# A nanobody against an Hfq-related protein

The target is an Hfq-related domain-containing protein from the Cyanobacteriota/Melainabacteria group.

Target sequence: MELKGPSEAEVKKFIKFEARMEFITVAGHHFRGTLLWADNSAFHIKLDESEKTITILKTAIVYYAAI

Starting nanobody, numbered sequentially along the chain: QVQLQESGGGLVQAGGSLRLSCAASGRTFNILMMGWFRQAPGKEREFVATILWIVGNTYYTDSVKGRFTISRDNAKNTVYLQMNSLKPDDTAVYYCAAFVLEYNSGGRPHATVYWGQGTQVTVSS

A model of the two together, with the target as the first chain:
Amino acid sequence: MELKGPSEAEVKKFIKFEARMEFITVAGHHFRGTLLWADNSAFHIKLDESEKTITILKTAIVYYAAI
Amino acid sequence: QVQLQESGGGLVQAGGSLRLSCAASGRTFNILMMGWFRQAPGKEREFVATILWIVGNTYYTDSVKGRFTISRDNAKNTVYLQMNSLKPDDTAVYYCAAFVLEYNSGGRPHATVYWGQGTQVTVSS
């Protein structure tokens, strides 16, 4: 799986500073929100519109970046 | 801008096969992924298959796994969907999509999704 996105160190900064992020999954989902935390397998995101928290597996992500 | 041209749809009997094609043109420099989505009457558009453009990894929704094969020709900016063992439940409008990395005036990246017009696939019993 090739992940296109920030380095691990950059991800930690994005969580600390509550950066707004976008994610594209292999199934074509386009999510926008704030990255709350990350573990070895997943990102945990608060979605912009609904304020719901979702979990996106890292193996499902084709692209992610701060916006 | 990216334009997508789909072809290959039609009417086929259950158990038959079809091959869809989708050619991308325009500003196609940074395609991340291309794929196929479908929409049956009264249903939401659903993921069918995608292919990562550079590395070639493929992904399928469960109901088509083992029957459909996505492939690409990077030189022609074209994605294909080989559909075998077709079932009436596969009847839908099939849309090609391209996920393209673009940059705004400030140089910041973002992803843009482009859609084709759709091609009808009808599987009769």
């Amino acid at each position: 799986m090739e992940l296109k996105g920030p380095s691990e160190a950059e991800v930690k900064k994005f969580i600390k500073f509550e950066a707004r992020m976008e994610f594209i999954t292999v199934a074509g989902h386009h999510f926008r929100g704030t990255l709350l935390w990350a573990d070895n397998s997943a990102f945990h995101i608060k979605l912009d519109e609904s304020e719901k928290t979702i979990t996106i597996l890292k193996t499902a992500i084709v692209y992610y970046a701060a916006i | 801008q990216v334009q997508l041209q789909e072809s290959g749809g039609g009417l086929v009997q259950a158990g038959g096969s079809l091959r869809l094609s989708c050619a991308a043109s325009g500003r196609t420099f940074n395609i991340l992924m291309m794929g196929w989505f479908r929409q049956a009457p009264g249903k939401e558009r659903e993921f069918v298959a995608t292919i990562l453009w550079i590395v070639g990894n493929t992904y399928y929704t469960d109901s088509v796994k083992g029957r459909f094969t996505i492939s690409r020709d990077n030189a022609k900016n074209t994605v294909y969907l080989q559909m075998n063992s077709l079932k009436p439940d596969d009847t839908a409008v099939y849309y090609c999509a391209a996920f393209v990395l673009e940059y705004n005036s400030g140089g910041r990246p973002h992803a843009t999704v482009y859609w084709g017009q759709g091609t009808q696939v009808t599987v009769s019993s």

Every structure and change in binding here comes from a computational model judging predicted interfaces, not from measurement.

## The loops around target Ile24 and Tyr63

Does a nanobody with Leu32Ile and Pro109Arg retain, exceed or fall short of the starting design's predicted binding? It exceeds it. In CDR1, Ile32 keeps leucine's contact with target Tyr63 and also reaches target Leu3. In CDR3, Arg109 hydrogen-bonds to that same tyrosine, which proline only grazed, while the binder's Val55 picks up target Met1. Either edit could explain the gain, and both carry forward in the incumbent, the best design so far.

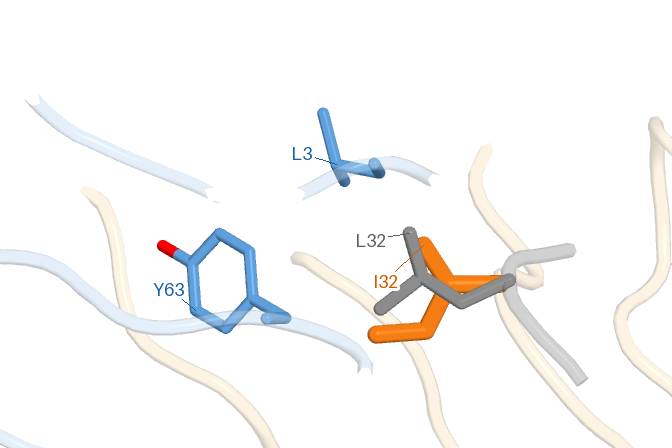
Leu32Ile beside target Leu3 and Tyr63, with the old side chain gray, the new one orange and target residues blue. Each close-up shows one of several predicted models, with close polar atoms joined by dashes; the text follows the consensus of the predictions, so the two can differ.

What would you expect Tyr59His and Phe99Leu to do to binding? The prediction is a severe weakening. The incumbent's Tyr59, in CDR2, rests on target Val26, and its Phe99, in CDR3, covers target Ile24 and Gly28. Smaller side chains may cover this nonpolar surface poorly, but the variant cannot be placed reliably, so its contacts are unknown.

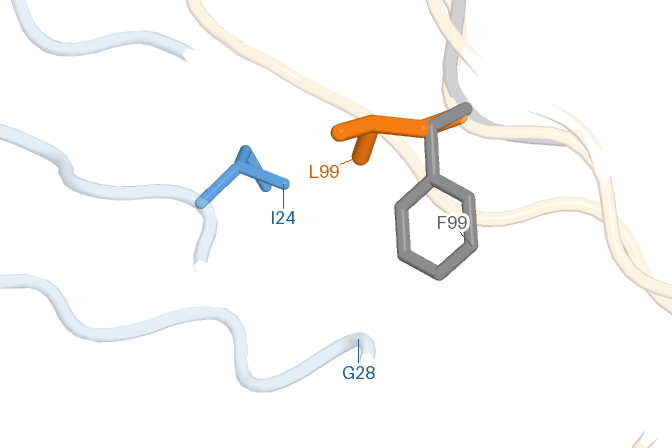
Phe99Leu, overlaid on the incumbent's pose, near target Ile24 and Gly28.

Would Ala111Met give the target a stronger partner? No, a weaker one is predicted. In CDR3, Ala111 touches target Ile24 and Tyr63 and makes a backbone hydrogen bond to target Glu22. Methionine keeps the packing but loses the bond, and the binder's Ile32 and Arg109 lose their hold on target Tyr63. The longer side chain may push the loop out of position.

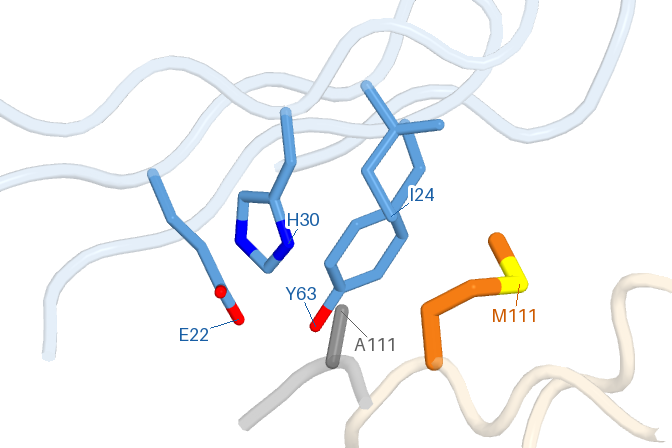
Ala111Met among target Glu22, Ile24, His30 and Tyr63.

With Tyr59Phe, Phe99Tyr, Ala111Tyr and Val113Thr, does modelled binding match, pass or trail the incumbent's? It trails badly, and no dependable complex emerges. The first two edits remove a hydroxyl near target Val26 and add one near target Gly28, while Val113Thr alters a marginal contact with target His30. Crowding by tyrosine at binder position 111 is plausible, but no edit is isolated.

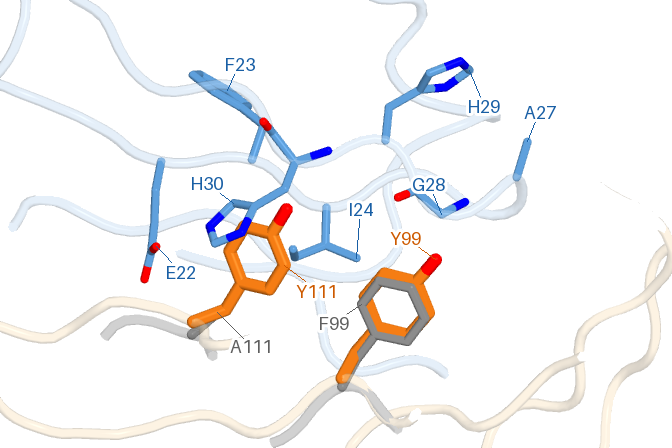
Ala111Tyr and Phe99Tyr, laid onto the incumbent's pose, with target Glu22, Ile24, Gly28 and His30.

## CDR2 and CDR3 along the target's strands

How should Val55Gly, Asn57Tyr, Phe99Thr and Arg108Lys affect binding, if at all? They are predicted to weaken it greatly. In the incumbent, Asn57 hardly engages, but Val55 meets target Met1 and Glu2, and Arg108 bonds to the backbone of target Ile67. Removing both the valine side chain and the binder's Phe99 ring may cost too much packing, though there is no trustworthy pose to confirm it.

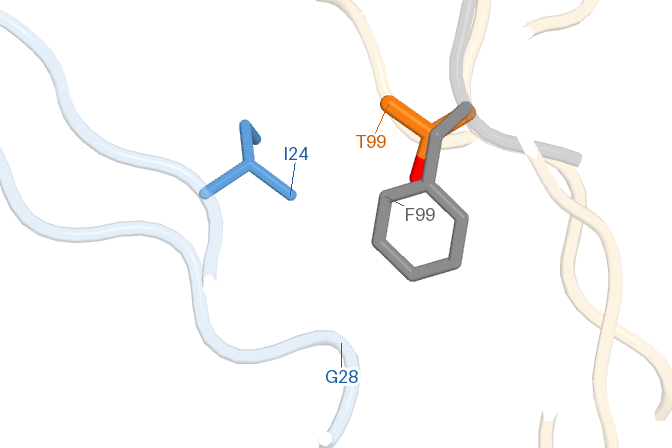
Phe99Thr beside target Ile24 and Gly28.

Do Asn57Arg, Tyr59Trp, Phe99Tyr and Leu101Phe make a stronger partner than the incumbent? Yes, the model predicts so, and all four carry forward. The binder's Tyr99 still covers target Ile24 and Gly28 and adds a hydrogen bond to the latter's backbone, which glycine's lack of a side chain leaves accessible. Its Trp59 stays on target Val26, its Phe101 keeps target Tyr63 but gives up Leu3, and its Arg57 finds no lasting contact.

Elsewhere, the binder's Ala111 gains a backbone hydrogen bond to target Arg32, and its Val113 settles against target His30. Its Ile32, Met33 and Val55 lose target Tyr63, Val26 and Met1, respectively. The added hydrogen bonds may outweigh those losses, but credit belongs to the edits as a set.

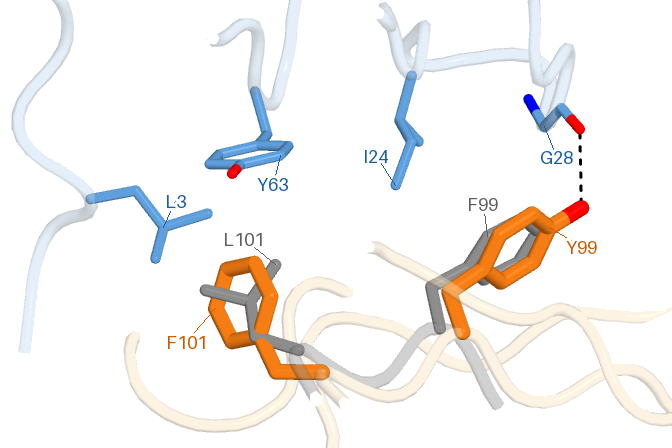
Phe99Tyr and Leu101Phe with target Leu3, Ile24, Gly28 and Tyr63.

Does predicted binding hold, rise or fall with Tyr99Leu and Ala111Arg? It falls steeply, leaving the placement uncertain. Leucine has no hydroxyl to offer target Gly28, and arginine puts a long, charged chain where the binder's backbone bonds to target Glu22 and Arg32. Either could be responsible.

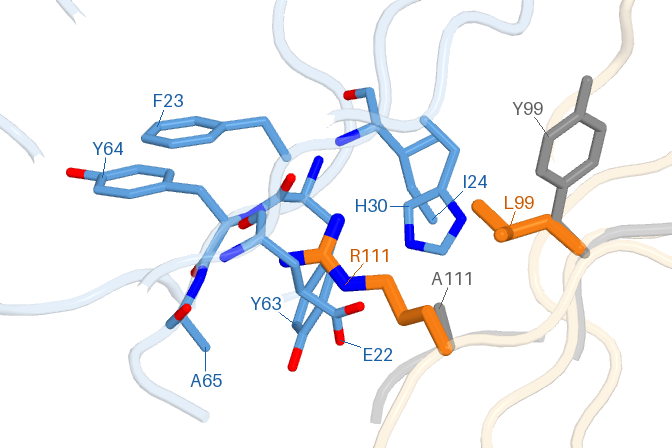
Ala111Arg and Tyr99Leu, superimposed on the incumbent's pose, near target Glu22, Ile24, His30 and Tyr63.

What do you expect from Leu52Phe, Val55Thr, Tyr99Phe and Arg109Lys? Much weaker binding is computed, with no convincing pose. The incumbent's Leu52 lies against target Val62 and its Val55 against target Glu2, while its Arg109 now only skims the surface. Phenylalanine at 52 may be too bulky, and at 99 it lacks the hydroxyl for target Gly28, but this round cannot separate the effects.

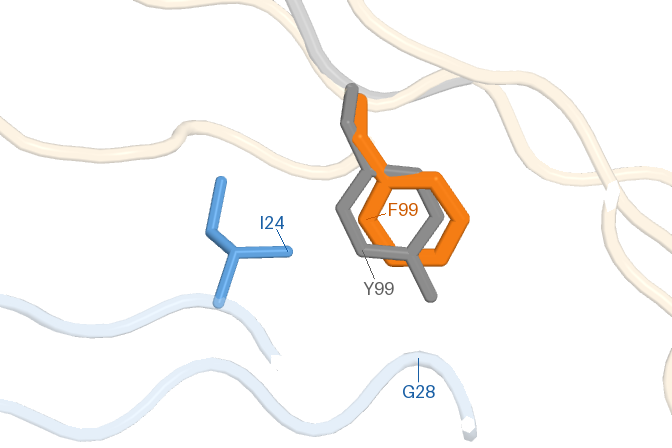
Tyr99Phe, placed on the incumbent's pose, beside target Ile24 and Gly28.

Would the target find a stronger partner after Ile32Pro, Thr50Ser, Ile54Arg and Val55Phe? No, a far weaker one by prediction, and its contacts cannot be trusted. The incumbent's Ile32 and Ile54 make little or no contact, whereas its Thr50 bonds to the backbone of target Val26 and its Val55 touches target Glu2. Proline could distort CDR1, or the other edits could unsettle CDR2.

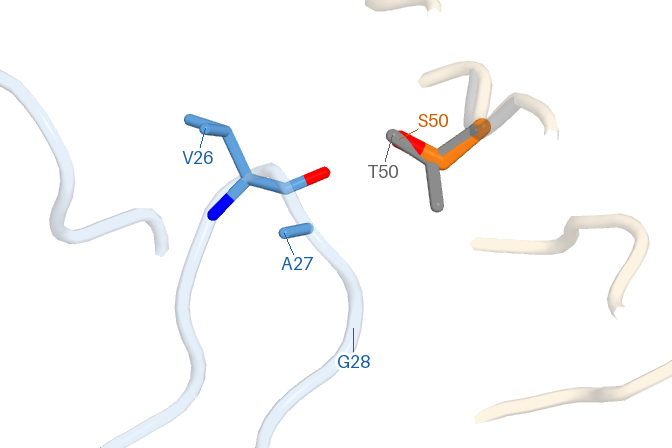
Thr50Ser, overlaid on the incumbent's pose, with target Val26, Ala27 and Gly28.

## The surface between target Glu22 and Tyr63

Does Ala111Val retain, exceed or fall short of the incumbent's computed binding? It exceeds it, and the edit is kept. Valine preserves alanine's backbone hydrogen bonds to target Glu22 and Arg32 while adding packing against target Glu22, Ile24, His30 and Tyr63. The binder's Met33 also reaches target Ile24, and its Arg109 regains the bond to target Tyr63. A short, branched side chain seems to fill this space without disturbing the backbone, as methionine may have done in an earlier incumbent.

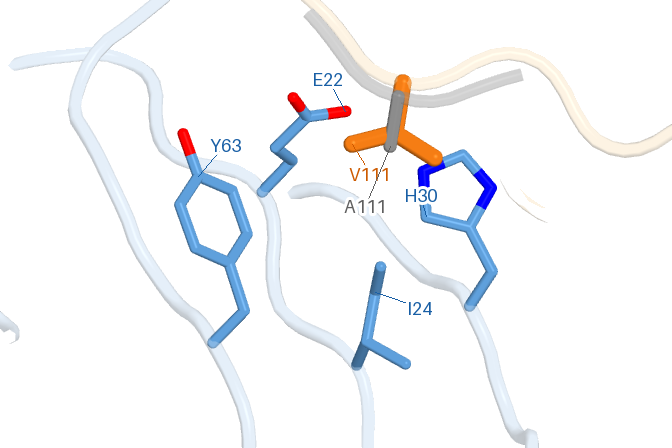
Ala111Val among target Glu22, Ile24, His30 and Tyr63.

What might Ile32Glu, Leu52Ile, Phe101Tyr and His110Phe do to binding? The model expects a large loss and finds no reliable arrangement. The incumbent's Leu52 and His110 only brush the target, but its Ile32 packs against target Leu3 and its Phe101 against target Tyr63. Bringing a charge and a hydroxyl into those hydrophobic contacts may be costly.

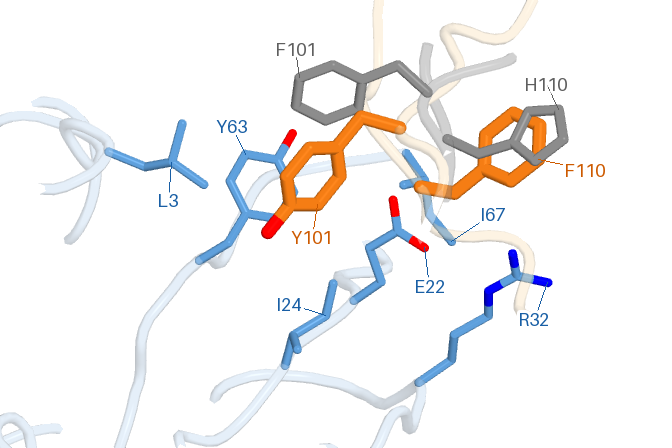
Phe101Tyr and His110Phe, laid onto the incumbent's pose, near target Leu3, Glu22, Arg32, Tyr63 and Ile67.

Is a variant with Leu52Ile, Arg109Lys, His110Tyr and Val111Arg a stronger partner? No, it is predicted to be much weaker, with its pose unresolved. Besides changing two light contacts, it replaces the arginine that bonds to target Tyr63 and the closely packed valine. Arginine at 111 may be too large and too near target Arg32, though it is never tested alone.

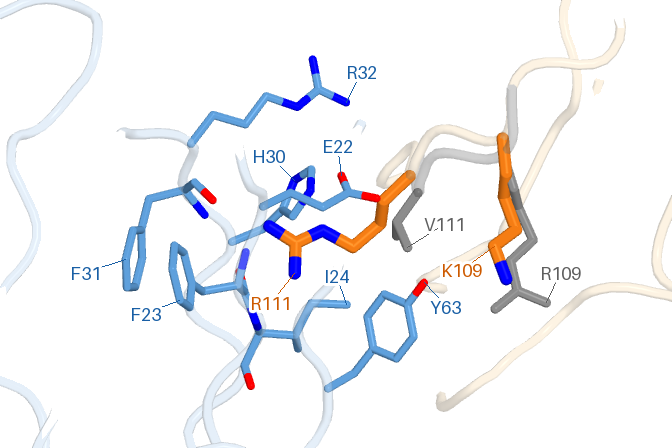
Val111Arg and Arg109Lys, superimposed on the incumbent's pose, with target Glu22, Ile24, His30, Arg32 and Tyr63.

Does Phe101Tyr alone match, pass or trail the incumbent in predicted binding? It trails by a wide margin. This CDR3 ring still meets target Tyr63, but the binder's Arg109 loses its bond to that residue and its Val111 loses target His30. The hydroxyl may be awkward to accommodate, shifting its neighbours while the ring's own contact survives.

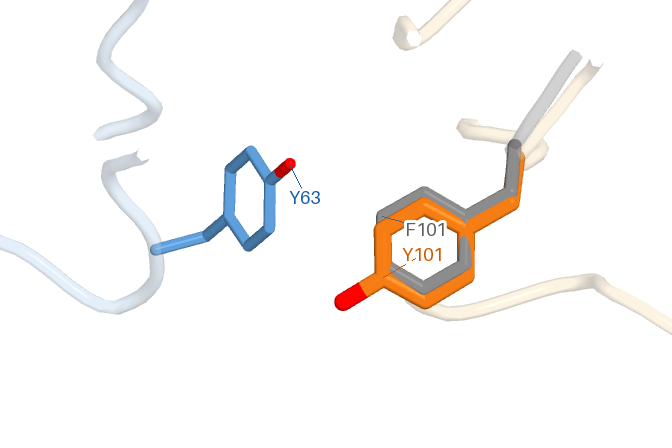
Phe101Tyr against target Tyr63.

## The target's turn from Val26 to Gly28

What effect on binding would you expect from Tyr99Ile? A sharp drop is predicted, with no credible complex. Isoleucine is hydrophobic, but offers neither a flat ring to lay across target Ile24 and Gly28 nor a hydroxyl for the backbone there. Because the edit stands alone, it suggests that one or both features matter greatly.

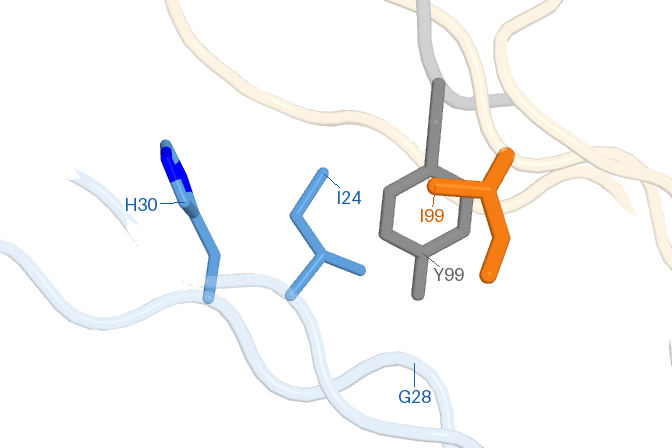
Tyr99Ile near target Ile24, Gly28 and His30.

Does Trp59Tyr give the target a stronger partner? No, a roughly equivalent one in the model, so tryptophan stays. Both rings rest against target Val26 and Val62, which suggests that either aromatic face is broad enough for this nonpolar patch.

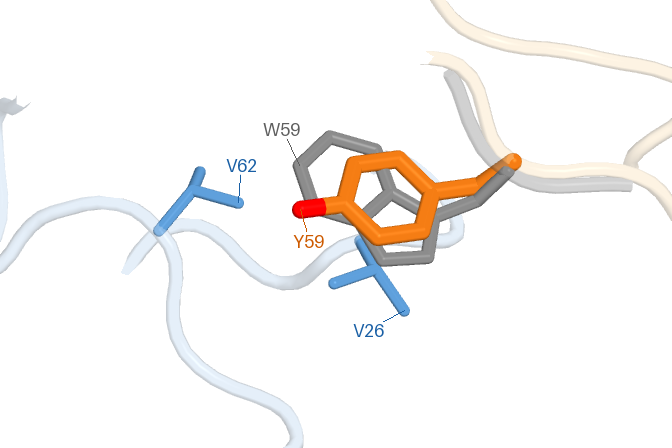
Trp59Tyr beside target Val26 and Val62.

With Thr50Ile, Leu52Trp, Tyr99Asp and Arg109Ile, does modelled binding hold, rise or fall? It falls a long way, and the variant has no dependable placement. The edits remove side chains that hydrogen-bond to target Val26, Gly28 and Tyr63, add bulk near target Val62 and bring a charge toward target Ile24. Any of these could contribute.

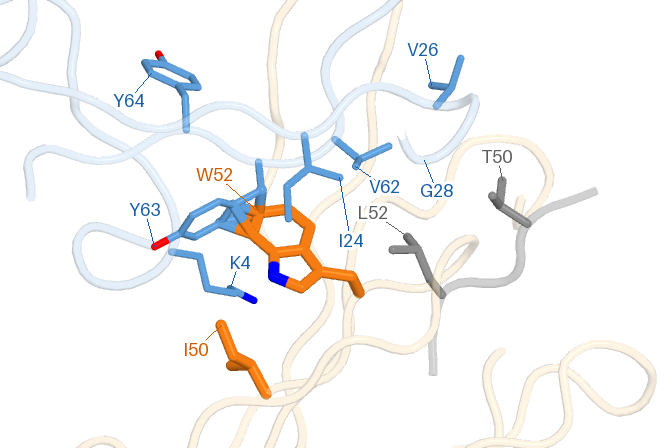
Leu52Trp and Thr50Ile with target Ile24, Val26, Gly28, Val62 and Tyr63.

## CDR3 beside target His30, Tyr63 and Ile67

How would you expect binding to respond to Arg109Met and Val113Gln? It weakens greatly in the prediction. Methionine cannot replace arginine's hydrogen bond to target Tyr63, and glutamine is longer and more polar than the valine lying against target His30. Without a reliable pose, both explanations remain tentative.

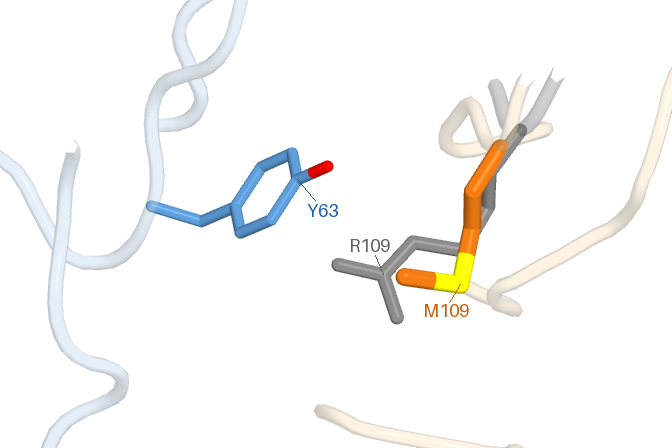
Arg109Met beside target Tyr63.

Would Thr50Ser with Arg108Tyr make a stronger partner? No, a far weaker one is computed. The binder's Ser50 keeps the hydrogen bond to the backbone of target Val26, whereas its Tyr108 loses arginine's bond to the backbone of target Ile67 and finds no steady substitute. That points toward position 108, although threonine's missing methyl group may also matter.

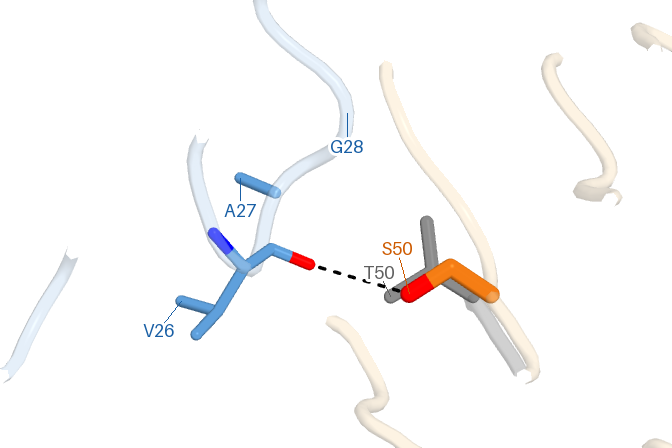
Thr50Ser near target Val26, Ala27 and Gly28.

Does Val111Thr retain, exceed or fall short of the incumbent's predicted binding? It falls short. Threonine keeps the backbone bonds to target Glu22 and Arg32 and even adds a hydrogen bond to that glutamate. Yet of valine's packing against target Glu22, Ile24, His30 and Tyr63, only the Ile24 contact remains. The two side chains have similar shapes, so nonpolar packing appears to be worth more here than the extra bond.

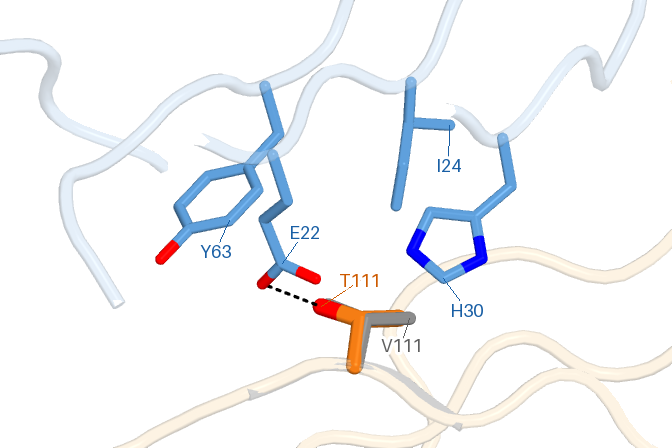
Val111Thr among target Glu22, Ile24, His30 and Tyr63.

## The whole interface

The best design carries Leu32Ile, Asn57Arg, Tyr59Trp, Phe99Tyr, Leu101Phe, Pro109Arg and Ala111Val. It is predicted to bind far better than the starting nanobody, with moderate confidence in the modelled interface.

Its sequence: QVQLQESGGGLVQAGGSLRLSCAASGRTFNIIMMGWFRQAPGKEREFVATILWIVGRTWYTDSVKGRFTISRDNAKNTVYLQMNSLKPDDTAVYYCAAYVFEYNSGGRRHVTVYWGQGTQVTVSS

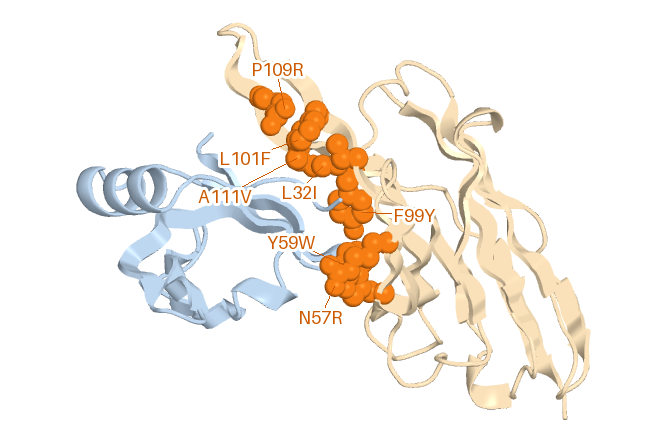
The final complex, with the target pale blue, the binder pale orange and side chains that differ from the start as orange spheres.

So what does this target want from a binder? The predictions favor a closely fitted CDR3, and single edits give the clearest evidence: tyrosine at 99 over target Ile24 and Gly28, phenylalanine at 101 against target Tyr63, and a compact, nonpolar valine at 111 that preserves the backbone bonds to target Glu22 and Arg32. At binder position 59, tryptophan and tyrosine serve about equally on target Val26 and Val62.

Less directly, they favor keeping the binder's Thr50, Arg108 and Arg109 for hydrogen bonds to target Val26, Ile67 and Tyr63, and its Ile32 and Val113 for packing on target Leu3 and His30. Its Met33 and framework Phe37 and Phe47 cover target Ile24, Gly28 and Ala27, though no edit tests them.

The predictions argue against an aliphatic replacement at 99, a hydroxyl on the ring at 101, and a long or polar side chain at 111. They favor a new hydrogen bond where the surrounding packing survives it.